# Shaping a minibinder for a SpoU-type methyltransferase

How do you grip a surface made largely of arginines, lysines and small polar side chains, with an exposed tyrosine among them? Water already suits most of these groups, so a binder has to offer them partners worth the exchange. That is the problem at this site on a SpoU-type tRNA/rRNA methyltransferase domain protein.

Target: MSERVILVLHNIRSVYNVGSIFRTADAAGVEKVYLCGYTPAPLDRFGAPRKDLAKVALGAEKTIPWVQVKTLASAIKQLKKENYLVAAVEQDKNSTPLFSYKPPKKLALVLGNEVRGLSKSSLKLCDVVLEIPMRGHKESLNVSVAAGIAMFALNA

Starting binder: DKEYKKKLKIILKAYKKKLKKAKKTVKKMKKNGDKDAELKDKIIEELEEIIDPLNEILEDVDDEDLKEEIYSYLEFAMEIVEELNQ

The two are predicted to dock like this:
């Protein structure tokens, strides 16, 4: 089981999904959140709180450290310098099933865009791709739900 | 208002043209195996000059069709950046 888990939220559109992920991350004991690309932060460009995000995060955005980074490549460079293994949470032909994966002590989880997920270029930057098995008729999960499943499955 | 949306659509069209040109340049660089680091850095800087204003506009726009258009351009720009970093 991982001892230190960091989340990387890459190009997430919805303030509500980001807020939900912060709340779940607090419950799961996540160490830090990287906000990559155009993912909204708890503070707007003027440094004022985003009230919509705060309403969903219920204070978790104040207790969990976060940082904004312009690109996924830069975030991964920083994380690998700190000896984190970088795992994407996505559906891919070359993925590893999430629940059978034995994580290292330091793990970074990458979640992608609500509509397009993570691009092939983004997946190539990651060390491994972890897939949540889909047993019903739906092809995908909401990003905040996928994040919650991955956080609790891997950060025990 | 209608005047703001009209001006914004003009700006977005200009950004779309710049993004298309950047994509063609990157495609040529990769096809030719061009490893010019200074050119790559220049293209990334030009893309950031598009990405940063688009992010600011997103904070102020309520029109859902305009938001979707801006997101499509941000996603296109980020794809180009990712291709350059491969």
């Amino acid at each position: 089981m991982s001892e230190r888990v960091i989340l990387v939220l890459h190009n997430i559109r919805s303030v509500y999904n980001v807020g939900s992920i912060f709340r779940t991350a607090d419950a799961a004991g996540v160490e830090k959140v990287y906000l990559c690309g155009y993912t909204p932060a708890p503070l707007d460009r003027f440094g004022a709180p985003r009230k919509d995000l705060a309403k969903v995060a219920l204070g978790a955005e104040k207790t969990i450290p976060w940082v904004q980074v312009k690109t996924l490549a830069s975030a991964i460079k920083q994380l690998k310098k700190e000896n984190y293994l970088v795992a994407a949470v996505e559906q891919d032909k070359n993925s590893t099933p999430l629940f059978s994966y034995k994580p290292p002590k330091k793990l970074a989880l990458v979640l992608g865009n609500e509509v397009r997920g993570l691009s092939k270029s983004s997946l190539k930057l990651c060390d491994v791709v972890l897939e949540i098995p889909m047993r019903g008729h739906k092809e995908s999960l909401n990003v905040s739900v996928a994040a919650g499943i991955a956080m609790f499955a891997l950060n025990a | 208002d209608k005047e703001y949306k009209k001006k914004l659509k003009i700006i977005l069209k200009a950004y779309k043209k710049k993004l298309k040109k950047a994509k063609k340049t990157v495609k040529k660089m990769k096809k030719n195996g061009d490893k010019d680091a200074e050119l790559k850095d220049k293209i990334i800087e030009e893309l950031e000059e598009i990405i940063d204003p688009l992010n600011e506009i997103l904070e102020d726009v309520d029109d859902e069709d305009l938001k979707e258009e801006i997101y499509s351009y941000l996603e296109f720009a980020m794809e180009i950046v990712e291709e350059l970093n491969q």

The structures are models, and every call on whether an edit helps, hurts or leaves binding alone comes from computation rather than measurement.

The 86-residue binder meets the target mainly through helices 2 and 3. Each variant is compared with the reference, the best design so far, and edits always refer to the binder.

## 1. S72E

Calculations indicate that S72E is neutral toward complex formation. Neither serine nor glutamate at this helix 3 position keeps a steady contact with the target, so the added charge apparently has nothing to pair with. Ser72 stays.

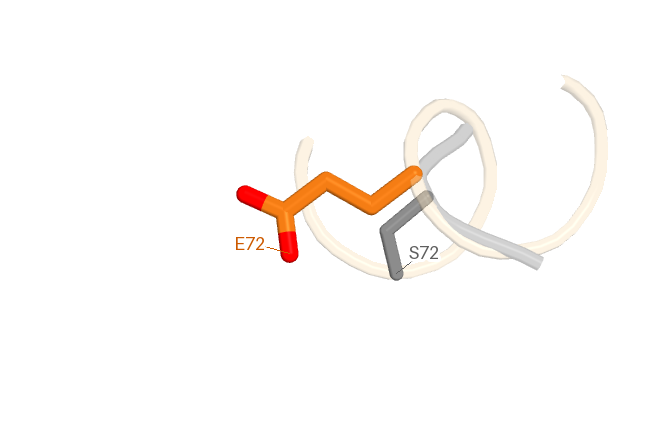
S72E, with no target residue near enough to draw; close-ups show the old side chain in gray, the new in orange and target residues in blue. Only one of the repeated predictions is pictured each time, with dashes for its possible hydrogen bonds; the discussion ignores those that don't recur across predictions.

## 2. N85H

Against the reference, N85H ties on predicted affinity. Asn85, at the end of helix 3, has no steady partner, whereas histidine rests against target Ala73. Binder Val81 also reaches target Thr71, but binder Asn55 leaves target Tyr38. These shifts may offset one another, and the edit is dropped.

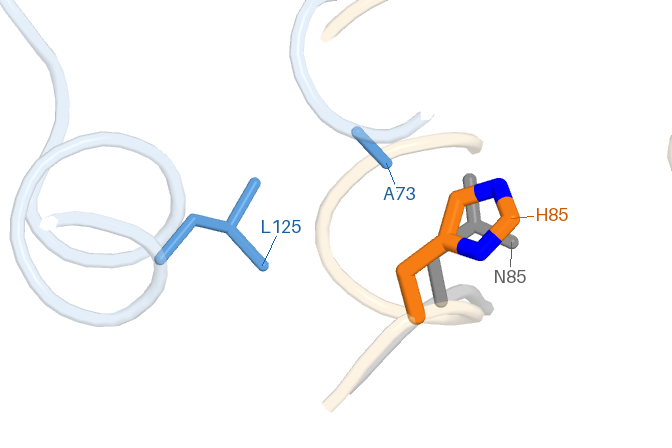
N85H with target Ala73 and Leu125.

## 3. L74K

Engineered into the reference, L74K is predicted to loosen binding. Leu74 in helix 3 lies against target Tyr38; with lysine, the complex cannot be modelled reliably. Plausibly, a long cation is unwelcome so near target Arg13. Leu74 stays.

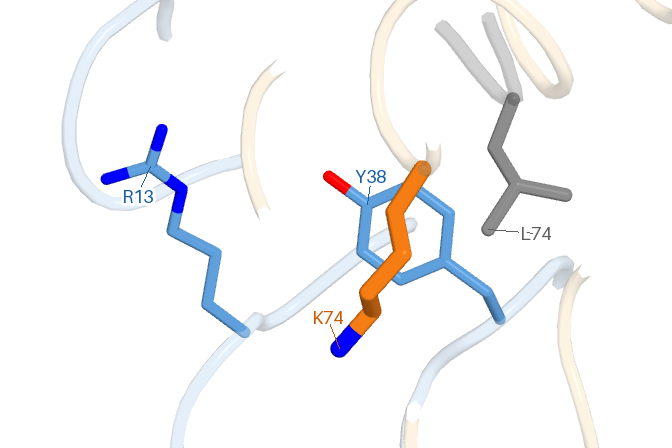
L74K with target Arg13 and Tyr38.

## 4. E59D

Think of E59D as a neutral edit for modelled binding. Glu59 in helix 2 forms salt bridges with target Arg45 and Arg50, but also sits near the like charge of target Asp44. Aspartate keeps the bridges and avoids Asp44, while giving up the longer chain's packing. Either acid seems adequate, and Glu59 remains.

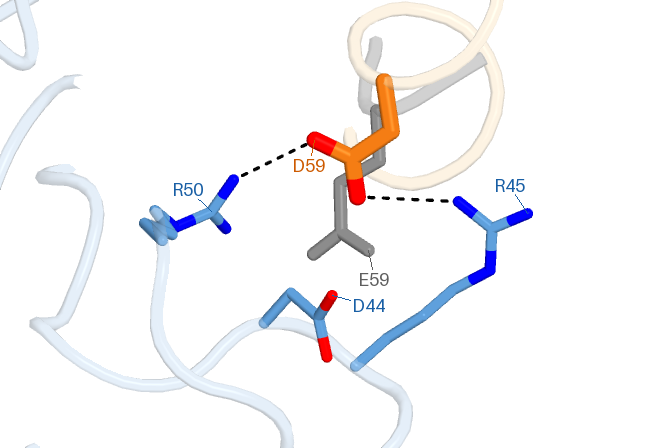
E59D with target Asp44, Arg45 and Arg50.

## 5. E75Y/E82D

The E75Y/E82D variant shows poorer predicted binding. In helix 3 of the reference, Glu75 pairs with target Arg13 and Arg116 and hydrogen-bonds to target Tyr38 and Asn113, while Glu82 hydrogen-bonds to target Ser119 and Ser122. The variant yields no trustworthy binding geometry. Replacing a well-connected carboxylate with a bulky, neutral ring makes E75Y the natural suspect, but this pair cannot separate the edits. Neither is kept.

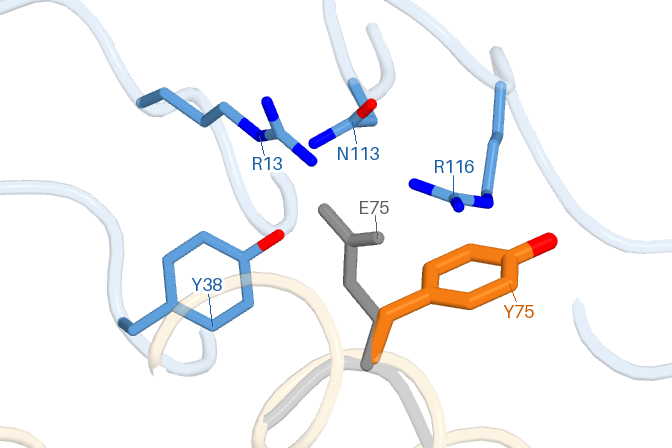
E75Y, with the variant laid onto the earlier design's pose, beside target Arg13, Tyr38, Asn113 and Arg116.

## 6. N55Q

The sequence containing N55Q is expected to bind about as tightly as the reference. Both amides touch target Tyr38 from helix 2, so the extra methylene appears to add little. Asn55 stays.

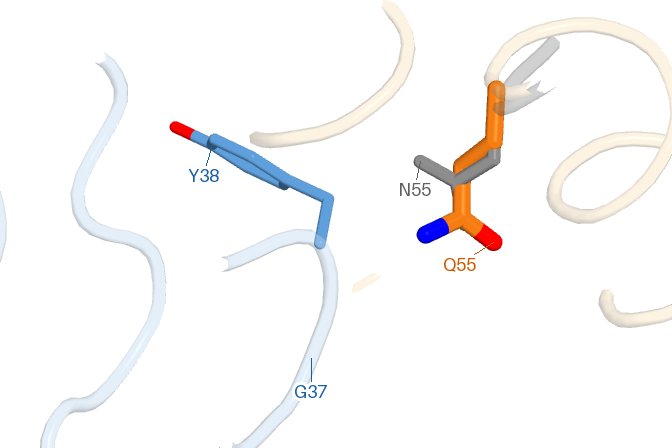
N55Q with target Gly37 and Tyr38.

## 7. N55K/E82D

Calculations indicate that N55K/E82D favors complex formation. Lys55 maintains the contact with target Tyr38, where its methylenes can lie along the ring. Asp82 keeps the hydrogen bond to target Ser122, trades Ser119 for His10 and nestles against Ser121. Binder Met78 and Val81 also come to touch target Gly37 and Thr71, respectively.

The shorter acid may let helix 3 settle closer, though the credit belongs to the pair. Aspartate at 82 is evidently tolerable, which strengthens the case against E75Y in variant 5. Both edits enter the reference.

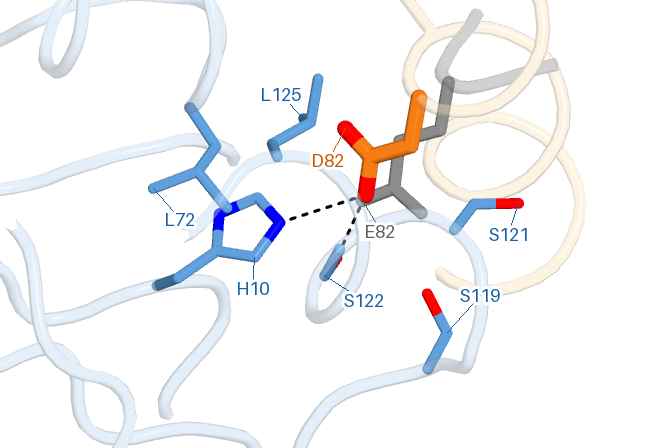
E82D with target His10, Ser119, Ser121 and Ser122.

## 8. E79I/D82N

Against the new reference, E79I/D82N loses on predicted affinity. Glu79 in helix 3 hydrogen-bonds to target Ser119 and Ser121, whereas isoleucine cannot and only grazes Ser121. Asn82 hydrogen-bonds to target Ser121 and Ser122 but loses His10. Each edit removes a carboxylate, a strong acceptor for serine hydroxyls, so either or both could be responsible. Both are discarded.

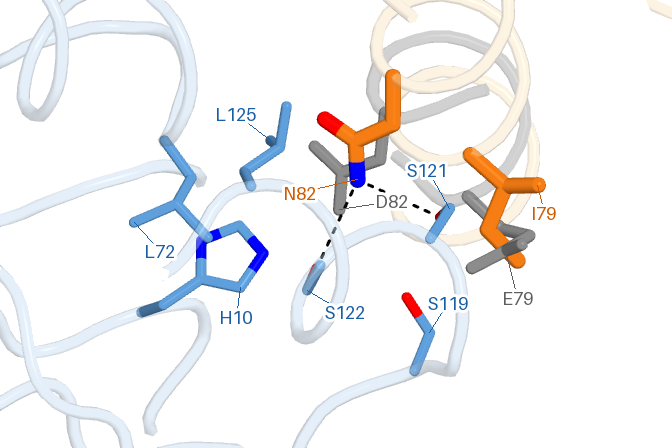
D82N and E79I with target His10, Ser119, Ser121 and Ser122.

## 9. E83R

Built into the reference, E83R weakens modelled binding. Both side chains merely brush target Ser121 from helix 3, so the contacts don't explain the result. Reversing a charge near a basic surface could cost longer-range attraction. Glu83 stays.

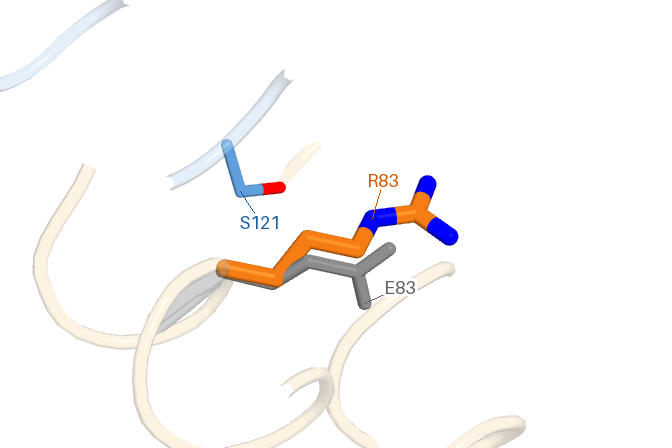
E83R with target Ser121.

## 10. E56M/N85H

Think of E56M/N85H as making no real difference to predicted binding. Met56 in helix 2 leans on target Arg45 as Glu56 does, suggesting that this contact depends little on charge. Asn85 already touches target Ala73 in this reference, and histidine does the same. Neither edit is adopted.

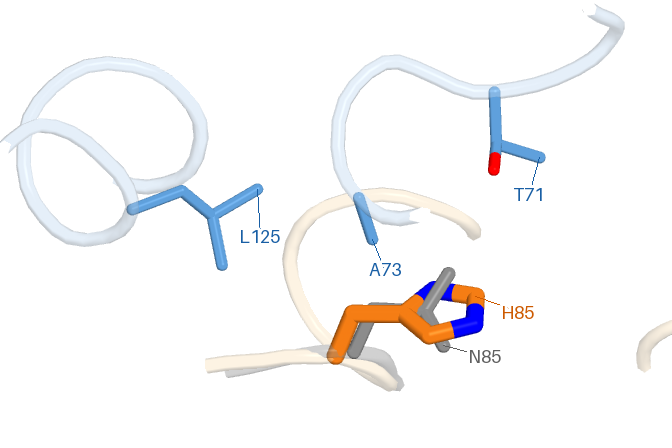
N85H with target Thr71, Ala73 and Leu125.

## 11. N85H

On its own in the current reference, N85H shows essentially unchanged computed binding. The contact with target Ala73 persists and nothing else shifts. This also suggests that E56M is roughly neutral in variant 10, with no hidden gain or loss to cancel. Asn85 stays.

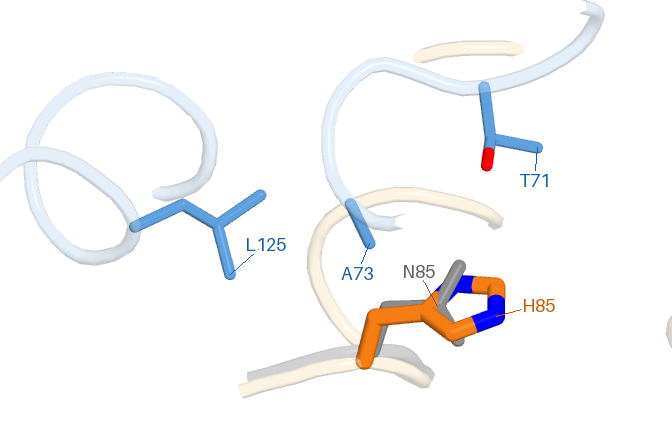
The single edit N85H with target Thr71, Ala73 and Leu125.

## 12. L74S

The sequence containing L74S is predicted to bind more tightly. Serine still touches target Tyr38, and binder Leu58 now reaches that ring too. Binder Glu48 and Asp52 close in on target Lys70. Some contacts go, including the hydrogen bond from binder Asp82 to target His10, which therefore looks dispensable.

A smaller residue at 74 may give helix 2 room to approach. That reading also fits the poor result with the long lysine in variant 3. Ser74 joins the reference.

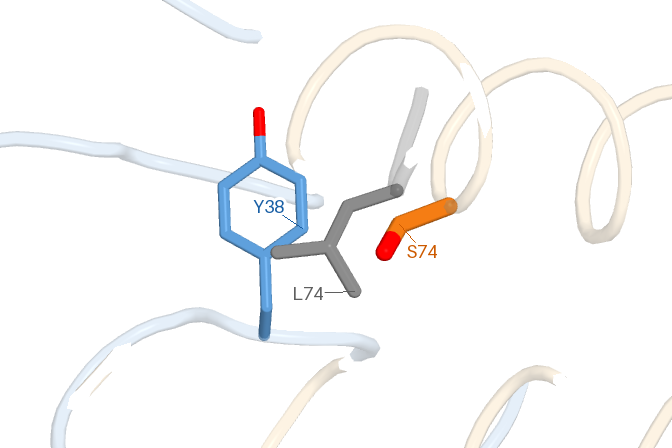
L74S with target Tyr38.

## 13. D82H

Calculations indicate that D82H disfavors complex formation. Asp82 sits among target Ser121, Ser122 and Leu125, hydrogen-bonding to Ser122. Histidine keeps that bond and adds one to the backbone of target Leu72, but binder Glu48 loses its salt bridge to target Lys70. The ring may nudge the binder out of position, or the negative charge may be missed. Either way, a new hydrogen bond does not guarantee a better design. Asp82 stays.

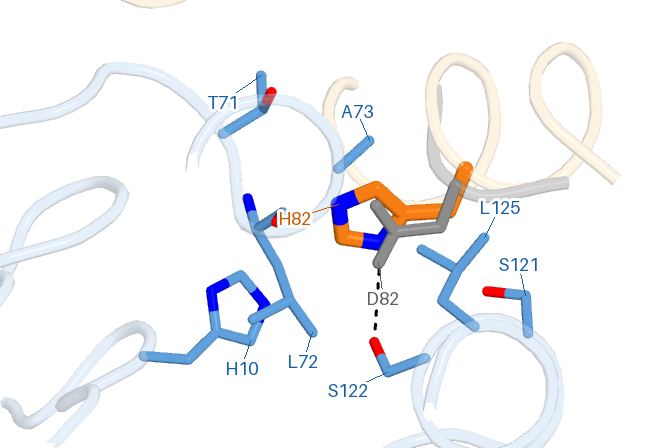
D82H with target Leu72, Ser121, Ser122 and Leu125.

## 14. M78H

Against the reference, M78H wins on predicted affinity. Met78 in helix 3 touches target Gly37, while histidine lies against target His10 and Thr71 instead. A compact, polar ring probably suits these polar neighbors better than a flexible, greasy chain. No other contacts change, which points to a local effect. His78 is carried forward.

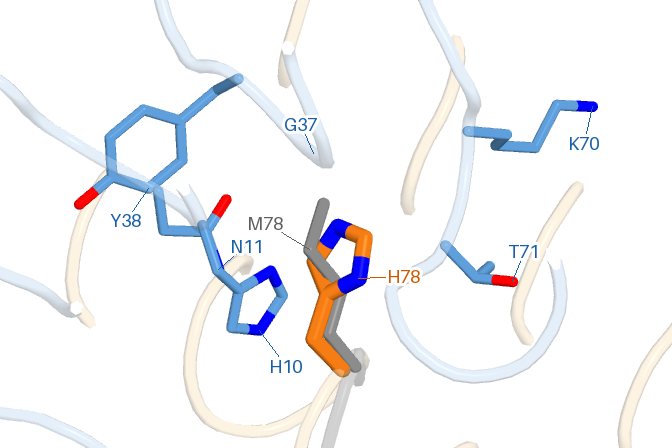
M78H with target His10, Gly37 and Thr71.

## 15. E75H

Engineered into the reference, E75H is predicted to loosen binding sharply. Histidine still hydrogen-bonds to target Tyr38 and touches Asn113 and Arg116. However, Glu75's salt bridges to target Arg13 and Arg116 disappear, as does its hydrogen bond to Asn113. A salt bridge gained between binder Glu59 and target Arg45 does not compensate. Together with variant 5, this suggests that the arginines need a counter-charge that a ring cannot supply. Glu75 stays.

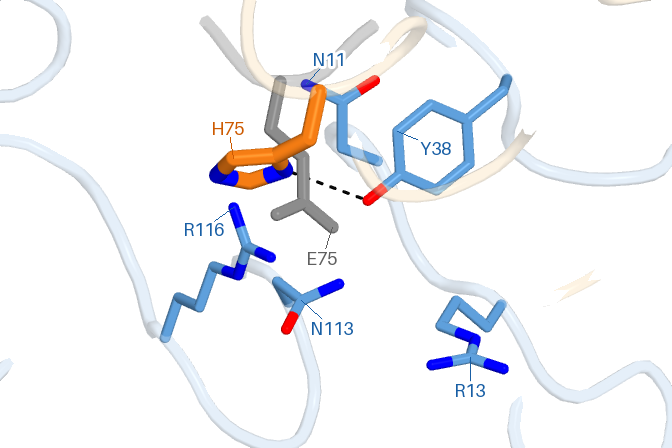
E75H with target Arg13, Tyr38, Asn113 and Arg116.

## What this target wants from a binder

The best design is variant 14, which carries N55K/L74S/M78H/E82D. Its predicted binding is far better than that of the starting binder, and its interface is modelled with confidence.

Final binder: DKEYKKKLKIILKAYKKKLKKAKKTVKKMKKNGDKDAELKDKIIEELEEIIDPLKEILEDVDDEDLKEEIYSYSEFAHEIVDELNQ

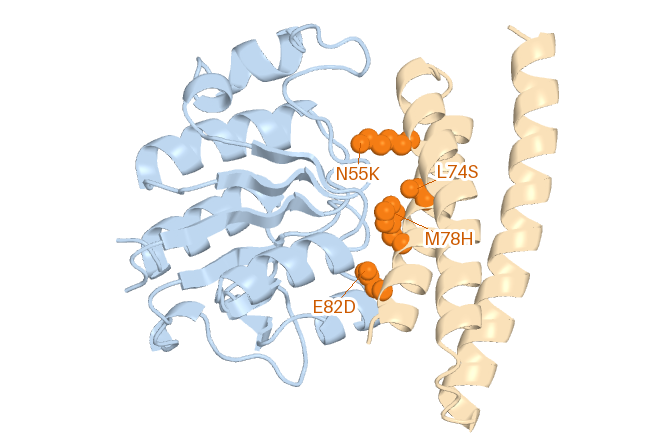
The final complex, with the target in pale blue, the binder in pale orange and side chains that differ from the start as orange spheres.

Above all, the predictions favor glutamate at binder position 75, facing target Arg13, Arg116, Tyr38 and Asn113. Other binder acids meet the target's surrounding positive charges: Glu48 and Asp52 pair with Lys70, Glu59 with Arg50, Asp60 with Arg45, and Glu68 with Arg13.

Around target Tyr38, the models favor a small serine at binder position 74, accompanied by Leu58, Tyr71 and Lys55, which also hydrogen-bonds to the target's Gly37 backbone in the final complex. Further along helix 3, they favor histidine at 78 against target His10 and Thr71, and aspartate at 82 against target Ser122. Lys55 and Asp82 earn their places only as a pair.

The substitutions tried at binder positions 56, 59, 72 and 85 make little predicted difference. The calculations argue against rings at 75, histidine at 82, lysine at 74, arginine at 83, and removing the acids at 79 and 82 together.